# Mutating a minibinder against a DUF4859 domain-containing protein

The target is a DUF4859 domain-containing protein from Prevotellaceae.

Target sequence: MIADVRRAVAVASYVMVTNRVASSVFDFTNGGYHPMSVSHTGNFLSVYDYQRSNYLSGYLPNLFDYSTASYVNMMMSGNTINGFDYHTATYFSVTVNAGNVTIFDYQMAQYYMYSVN

Starting binder sequence: NKNLSPAERARQIRQTERQLMREHDYLIGQYAKYKAKKKANGGKAKKKDEERFARIKKRTIANMPKLDARLARLKQ

Structure prediction before any mutation:
């Protein structure tokens, strides 16, 4: 996943698992806060990234990333999400524990950590 | 705004949520049309089709934050 998409996926994962709103995500890779806005209505989810002025939105489990014009599939089971990023044609796995989100990105073969607030 | 009954506030929330979903659904429909035209042209998008989809995306990104802001105010 592109880093900007991965941050939006972290926020989306938090909202899916906790059913809470979010206003930012801290990316431990770059040590930066990224302001976000979310809407969650039934199975419709929308994540807005203020820095990119772009959305990740759709009817779960199928989200569309506006910047890459590509789908992101996200299948929740408990506090985990198994996903597929169509832009890179790769899998990812997410674990959500309260505000802490961990993504394993199979494209990068690496864990990424986020704090959603 | 502050003069809305709880029932009217709920109705306006639902209406605004539907507007947000319609903006998304319109973009997805236009993306599907763009992909179909690209496929019909041997997998290469015509410049005018790229520019049209880019304009639609720009409009959607301009409209959806306004709806999100309205929802935030109504849910206060």

All structures and binding outcomes here are computed predictions, not experimental measurements.

## Trial 1: I61->E and D68->M

The I61->E and D68->M pair is predicted to hurt binding badly relative to the starting design, which serves as the reference until a variant beats it. On binder helix 2, I61 rests against target S53 and Y66, while D68 hydrogen-bonds to target S39 and Y55. The variant cannot be placed reliably on the target. Burying a charge and removing a hydrogen-bond acceptor are both plausible costs, and neither mutation is kept.

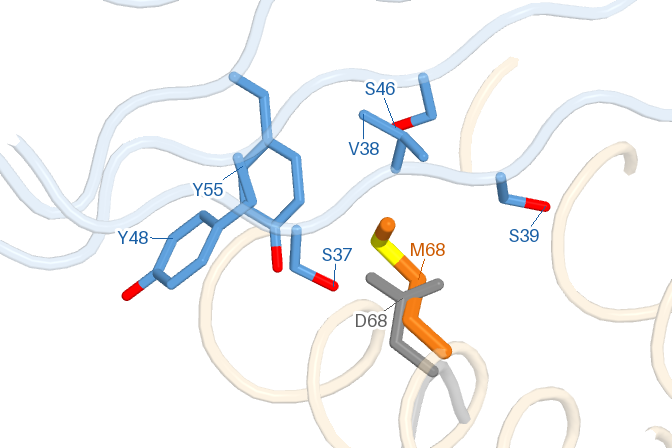
D68->M near target S39, Y48 and Y55, with the old side chain in gray, the new one in orange and target residues in blue. Here and below, any dashes link polar atoms that lie close in one sampled model; only those that persist from model to model count as bonds in the text.

## Trial 2: L27->N

Within the binder, L27->N sharply decreases predicted affinity for the target. The helix 1 leucine lies against target F64 and Y66, whereas asparagine reaches only Y66. Binder K57 and M64 also lose their contacts with that tyrosine. A small polar amide seems a poor replacement for a hydrophobic side chain beside these rings, so L27 stays.

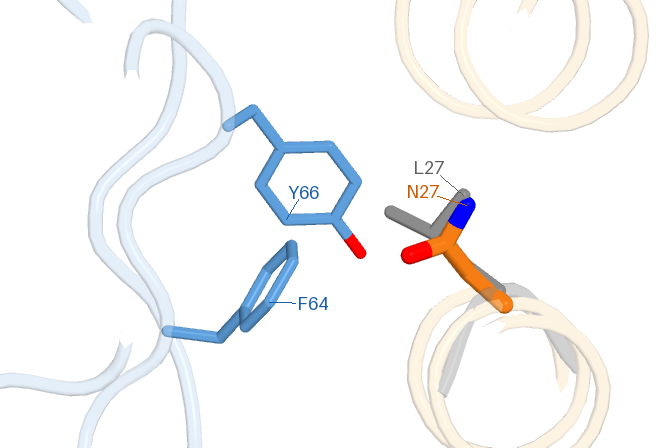
L27->N beside target F64 and Y66.

## Trial 3: I28->F and P65->Y

Under I28->F and P65->Y, the interface is expected to become much weaker. In the reference, I28 on helix 1 touches target F64 and Y71, and P65 on helix 2 touches target Y48 and Y55. Larger rings might crowd either site, but the variant has no dependable binding geometry to show which. Both mutations are dropped.

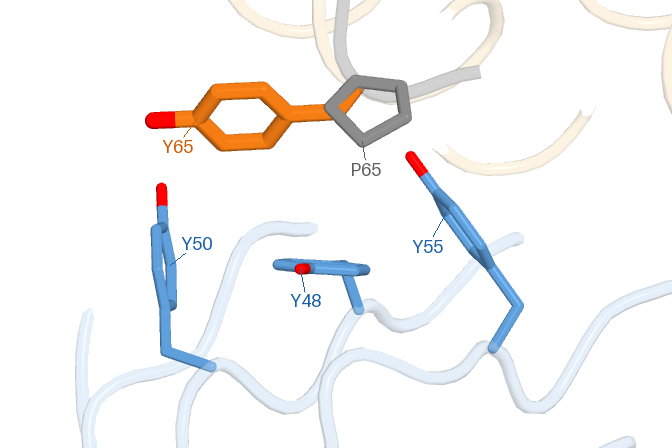
P65->Y among target Y48, Y50 and Y55.

## Trial 4: L20->K and I28->V

By the model's reckoning, the variant with L20->K and I28->V is a stronger binder than the reference. On helix 1, position 20 trades hydrophobic contact with target F44 for hydrogen bonds to target S39 and S46, whose hydroxyls suit a lysine amino group. The smaller V28 keeps target F64 and releases Y71.

Elsewhere, binder M21 gains target T41, binder F53 gains target A69, and binder K57 shifts from target Y66 toward the S67 backbone. Binder H24 and D68 lose their bonds to target S57 and S39, respectively. Neither mutation can be credited alone, and both enter the new reference.

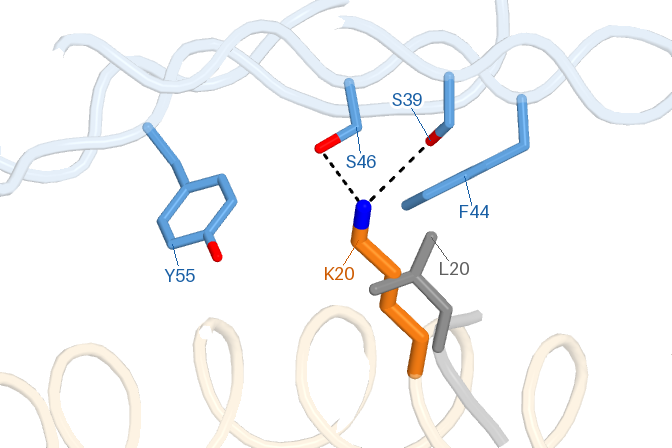
L20->K with target S39, F44, S46 and Y55.

## Trial 5: L27->W

The L27->W mutation hurts predicted binding. Tryptophan meets target F64 and Y66 just as leucine does, so the contacts do not explain the loss. Together with the asparagine result, this suggests that the site prefers a hydrophobic side chain of moderate size. The reference keeps leucine.

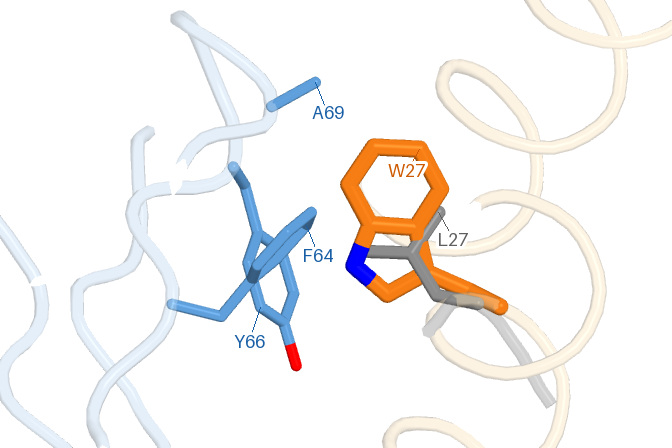
L27->W near target F64, Y66 and A69.

## Trial 6: M21->N and M64->N

Together, M21->N and M64->N greatly decrease the binder's computed affinity. M21 on helix 1 covers target T41 and F44, and M64 on helix 2 fits against target Y55 and Y66. With both replaced, no convincing complex emerges. Short polar side chains probably cannot cover these surfaces as flexible methionines do, though the two effects are not separated. Both methionines stay.

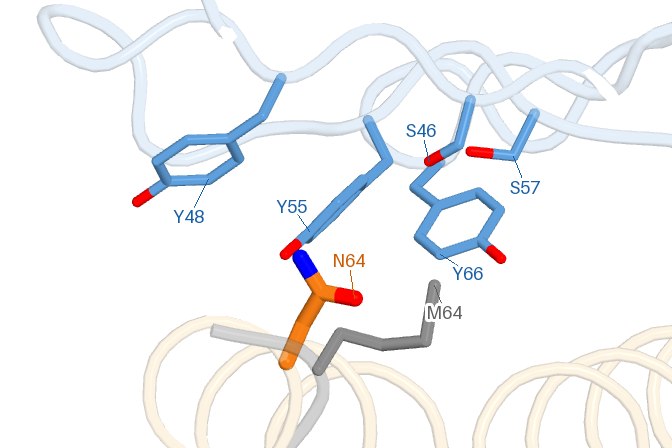
M64->N, overlaid on the reference pose, near target Y48, Y55 and Y66.

## Trial 7: K57->R and N63->K

Under K57->R and N63->K, the modelled interface becomes stronger. On helix 2, K57 hydrogen-bonds to the backbone of target S67, while R57 lies against target Y66, a pairing that suits arginine's flat guanidinium group. Binder position 63 makes no lasting target contact before or after. The arginine is the more visible change, but an indirect benefit from K63 is possible. Both join the reference.

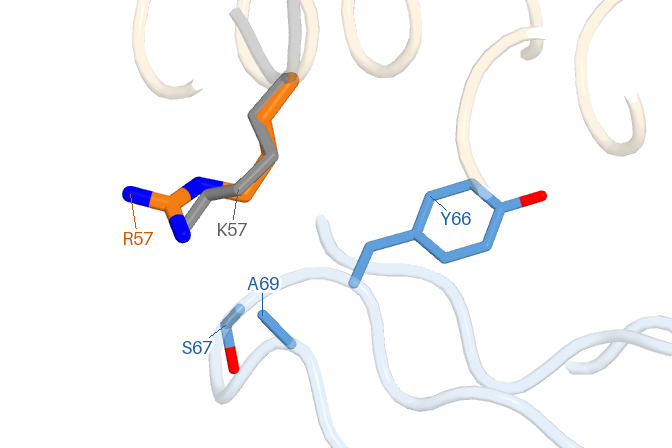
K57->R beside target Y66, S67 and A69.

## Trial 8: P65->R

The model rates the P65->R variant a stronger binder than the reference. Arginine keeps proline's contacts with target Y48 and Y55 and adds a hydrogen bond from its own backbone to Y55. Proline lacks a backbone NH and strains helices, so its removal may let helix 2 settle better.

Binder I61 now reaches target Y55, and binder R57 bonds to the target Y66 backbone. In exchange, binder L27, F53 and T60 lose target F64, A69 and Y66, respectively. R65 is carried forward.

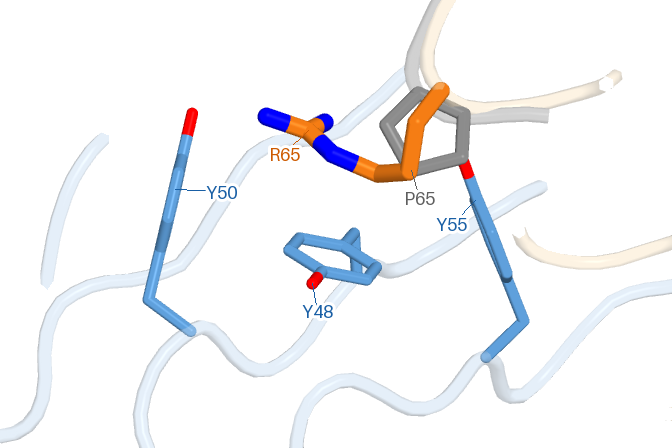
P65->R with target Y48, Y50 and Y55.

## Trial 9: L27->N and R65->P

Combining L27->N with R65->P severely hurts predicted binding. N27 still touches target Y66, and P65 still touches target Y48 and Y55, but the backbone bond to Y55 disappears. Binder H24 also stops nestling against target Y66, and binder I61 leaves target Y55. Earlier single mutations favor leucine over asparagine and arginine over proline, so both changes probably contribute. The reference is unchanged.

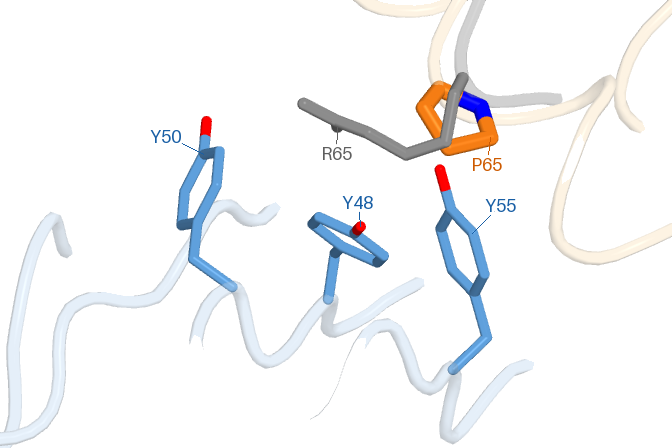
R65->P near target Y48, Y50 and Y55.

## Trial 10: M21->E and R65->P

Within the binder, M21->E and R65->P decrease predicted affinity. Glutamate retains methionine's contacts with target F44 and Y59 and adds a hydrogen bond to Y59. Proline again removes the backbone bond to target Y55, and binder R57 loses its bond to target Y66. Restoring proline could account for the decline, leaving the effect of E21 uncertain. Neither is kept.

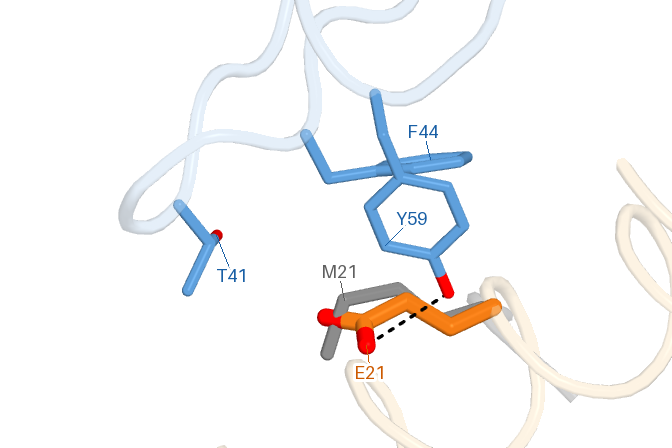
M21->E beside target T41, F44 and Y59.

## Trial 11: Y31->H and F53->L

Under Y31->H and F53->L, the predicted interface is about as strong as before. On helix 1, histidine reproduces tyrosine's contacts with target F64 and A69, including the hydrogen bond to the A69 backbone. On helix 2, F53 only grazes target A69 and L53 has no consistent partner, so little appears to be lost. With no gain, the reference stands.

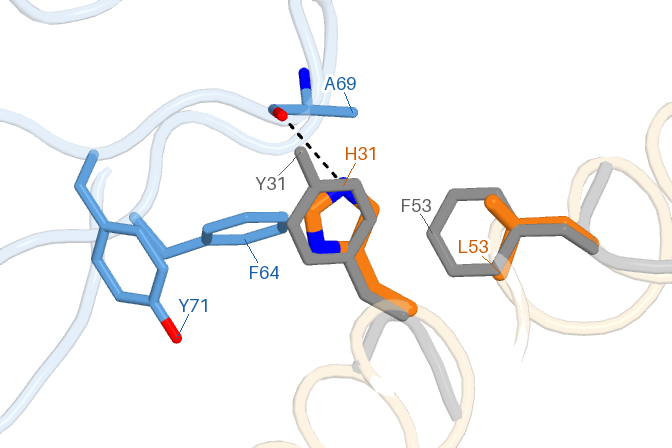
Y31->H and F53->L near target F64, A69 and Y71.

## Trial 12: E17->D

By the model's estimate, the E17->D variant binds about as well as the reference. Either acid at this helix 1 position touches and hydrogen-bonds to target T41, so the shorter side chain apparently reaches far enough. Binder F53 gains contact with target A69 without a clear overall benefit. E17 is retained.

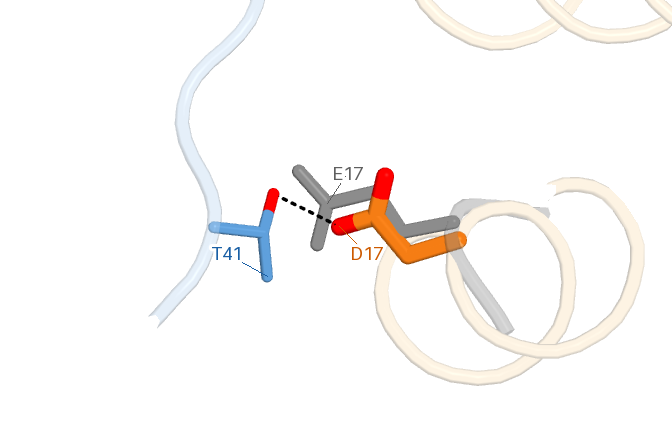
E17->D next to target T41.

## Trial 13: K20->Y and D68->W

The K20->Y and D68->W pair is computed to hurt binding greatly. In the reference, K20 hydrogen-bonds to target S39 and S46, and D68 to target Y55. The variant's placement is too uncertain to read new contacts. Bulky aromatics may fit poorly among these hydroxyls, and both are discarded.

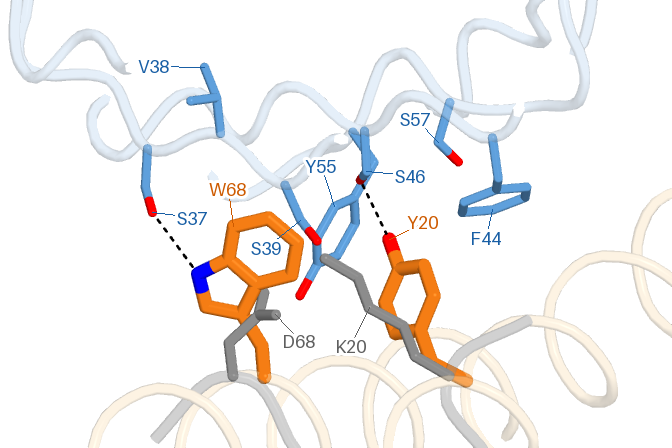
D68->W and K20->Y around target S39, F44, S46 and Y55.

## Trial 14: K20->M and M21->Q

The K20->M and M21->Q mutations lower the binder's expected affinity. M20 only brushes target S39, F44 and S46, without lysine's hydrogen bonds, while Q21 preserves contact with target F44 and Y59. Binder H24 and M64 lose packing against target Y66, although a few contacts appear, including a bond from H24 to target S57. Losing lysine's bonds is a likely cause, but glutamine may share the blame. The reference holds.

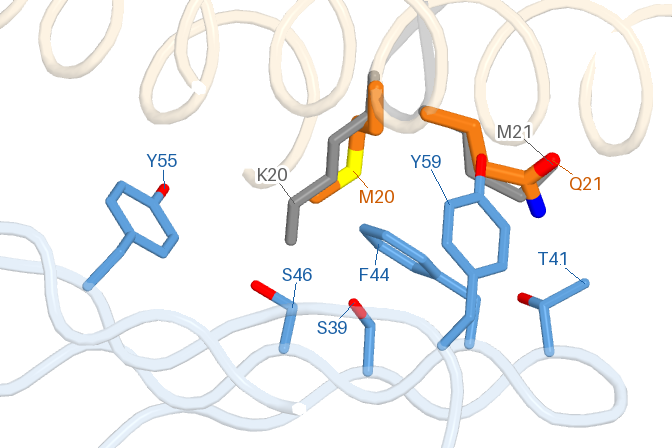
M21->Q and K20->M with target S39, F44, S46 and Y59.

## Trial 15: Y31->L

Under Y31->L, the interface is predicted to become weaker. Leucine still meets target F64 but loses both the contact with target A69 and the bond to its backbone. Histidine preserves these in trial 11 with no evident penalty, which suggests that a ring able to donate a hydrogen bond is useful here. Y31 stays.

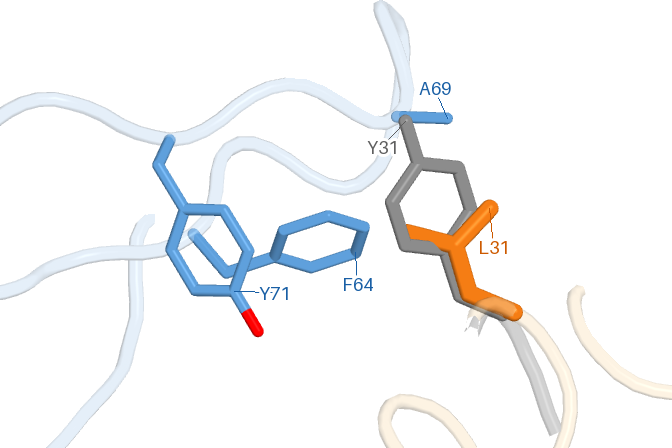
Y31->L beside target F64, A69 and Y71.

## Trial 16: R57->M

In the model, the R57->M variant is roughly as good a binder as the reference. Arginine's hydrogen bond to the target Y66 backbone gives way to methionine resting against the same residue. Neither that bond nor the positive charge seems essential when a long side chain can still reach the tyrosine. The reference keeps R57.

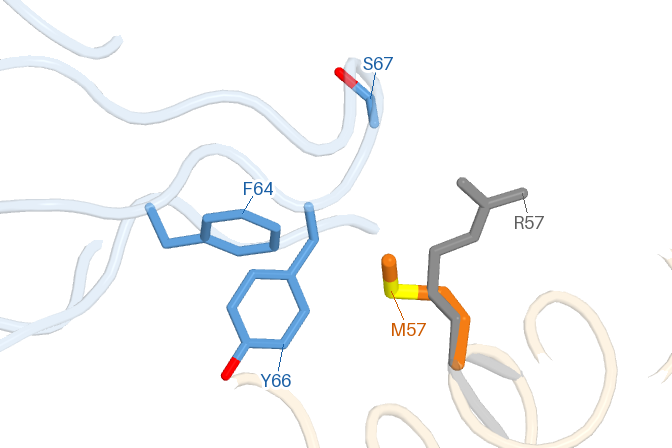
R57->M near target F64, Y66 and S67.

## Trial 17: K20->R and R65->Y

Pairing K20->R with R65->Y hurts modelled binding by a wide margin. R20 leans on target F44 and Y55 and bonds to S46, but no longer to S39. Y65 keeps the backbone bond to target Y55 while its ring lies against Y48 and Y50.

Farther away, binder Y31 switches its bond from the backbone of target A69 to that of Y66, which binder R57 releases. New bonds form from binder H24 and K35 to target S57 and A69, respectively. These scattered changes suggest a less favorable seating of the binder, and neither mutation is kept.

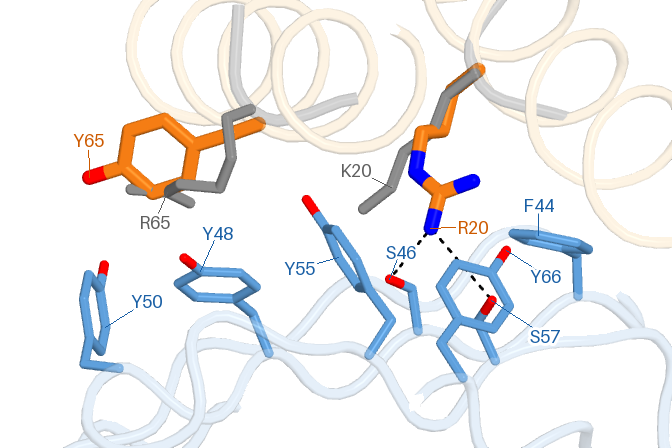
K20->R and R65->Y among target F44, S46, Y48, Y50 and Y55.

## Trial 18: K20->N and D68->I

Within the binder, K20->N and D68->I steeply decrease predicted affinity. No trustworthy arrangement of the complex is found. Asparagine may be too short to bridge target S39 and S46 as lysine does, and isoleucine's side chain cannot replace aspartate's hydrogen bond to target Y55. Both mutations are rejected.

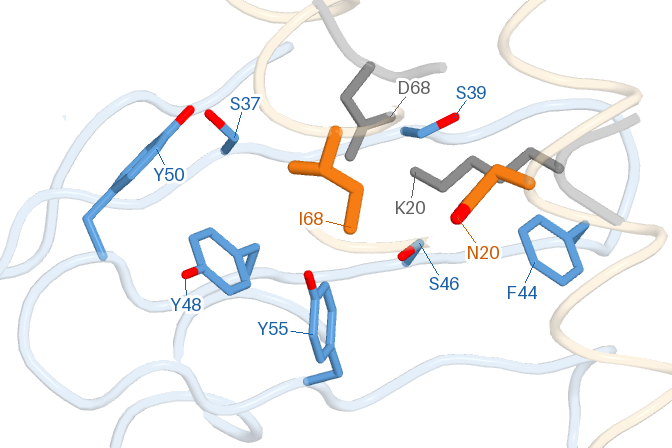
D68->I and K20->N near target S39, F44, S46 and Y55.

## Trial 19: H24->N and D25->V

Under H24->N and D25->V, the computed interface becomes weaker. On helix 1, H24 spans target F44, S57, G58, Y59 and Y66. Asparagine keeps the hydrogen bond to Y66 and adds one to the S57 backbone, but lies against only F44 and S57. V25 loses aspartate's bond to target Y59 and scarcely reaches it.

Binder L27, V28 and F53 gain contacts, apparently too little to offset the loss around target Y59. The two mutations cannot be judged separately, and the reference remains.

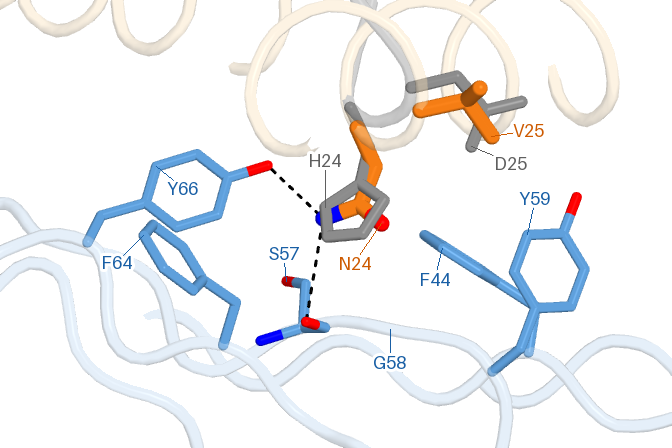
H24->N and D25->V with target F44, S57, G58, Y59 and Y66.

## The final design

The best design is the reference from trial 8, carrying L20->K, I28->V, K57->R, N63->K and P65->R. It is predicted to bind far better than the starting design, and its interface is modelled with confidence.

Final binder sequence: NKNLSPAERARQIRQTERQKMREHDYLVGQYAKYKAKKKANGGKAKKKDEERFARIRKRTIAKMRKLDARLARLKQ

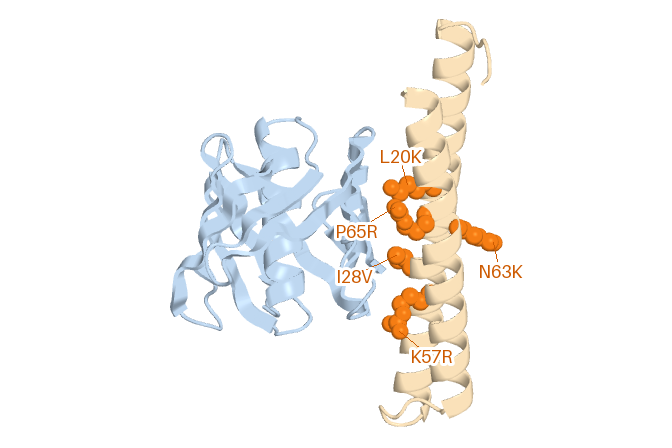
The final complex, with the target in pale blue, the binder in pale orange and side chains that differ from the start as orange spheres.

## What this target wants from a binder

The target presents strands rich in aromatic and hydroxyl side chains, with Y66 on a loop. The predictions favor covering the rings with medium-sized hydrophobic residues: binder M21 on target F44 and Y59, binder L27 on target Y66, binder V28 on target F64, and binder I61 and M64 on target Y55 and Y66. L27 has the most direct support, since asparagine and tryptophan each fare worse alone. At binder position 65, arginine is favored over proline, possibly because it frees the backbone to bond to target Y55.

The predictions also favor well-placed polar groups: binder K20 bridging target S39 and S46, binder H24 covering the strands and bonding to target Y66, and binder D25 and D68 bonding to target Y59 and Y55. Evidence for these comes from paired mutations, so their individual weights are uncertain. Binder position 31 appears to suit a hydrogen-bonding ring, either tyrosine or histidine. There is latitude at 17 for either acid, at 53 for leucine, and at 57 for arginine or methionine.

The predictions argue against asparagine in place of the hydrophobic contacts, extra aromatic bulk at the interface, and nonpolar replacements at binder positions 20, 25, 31 and 68.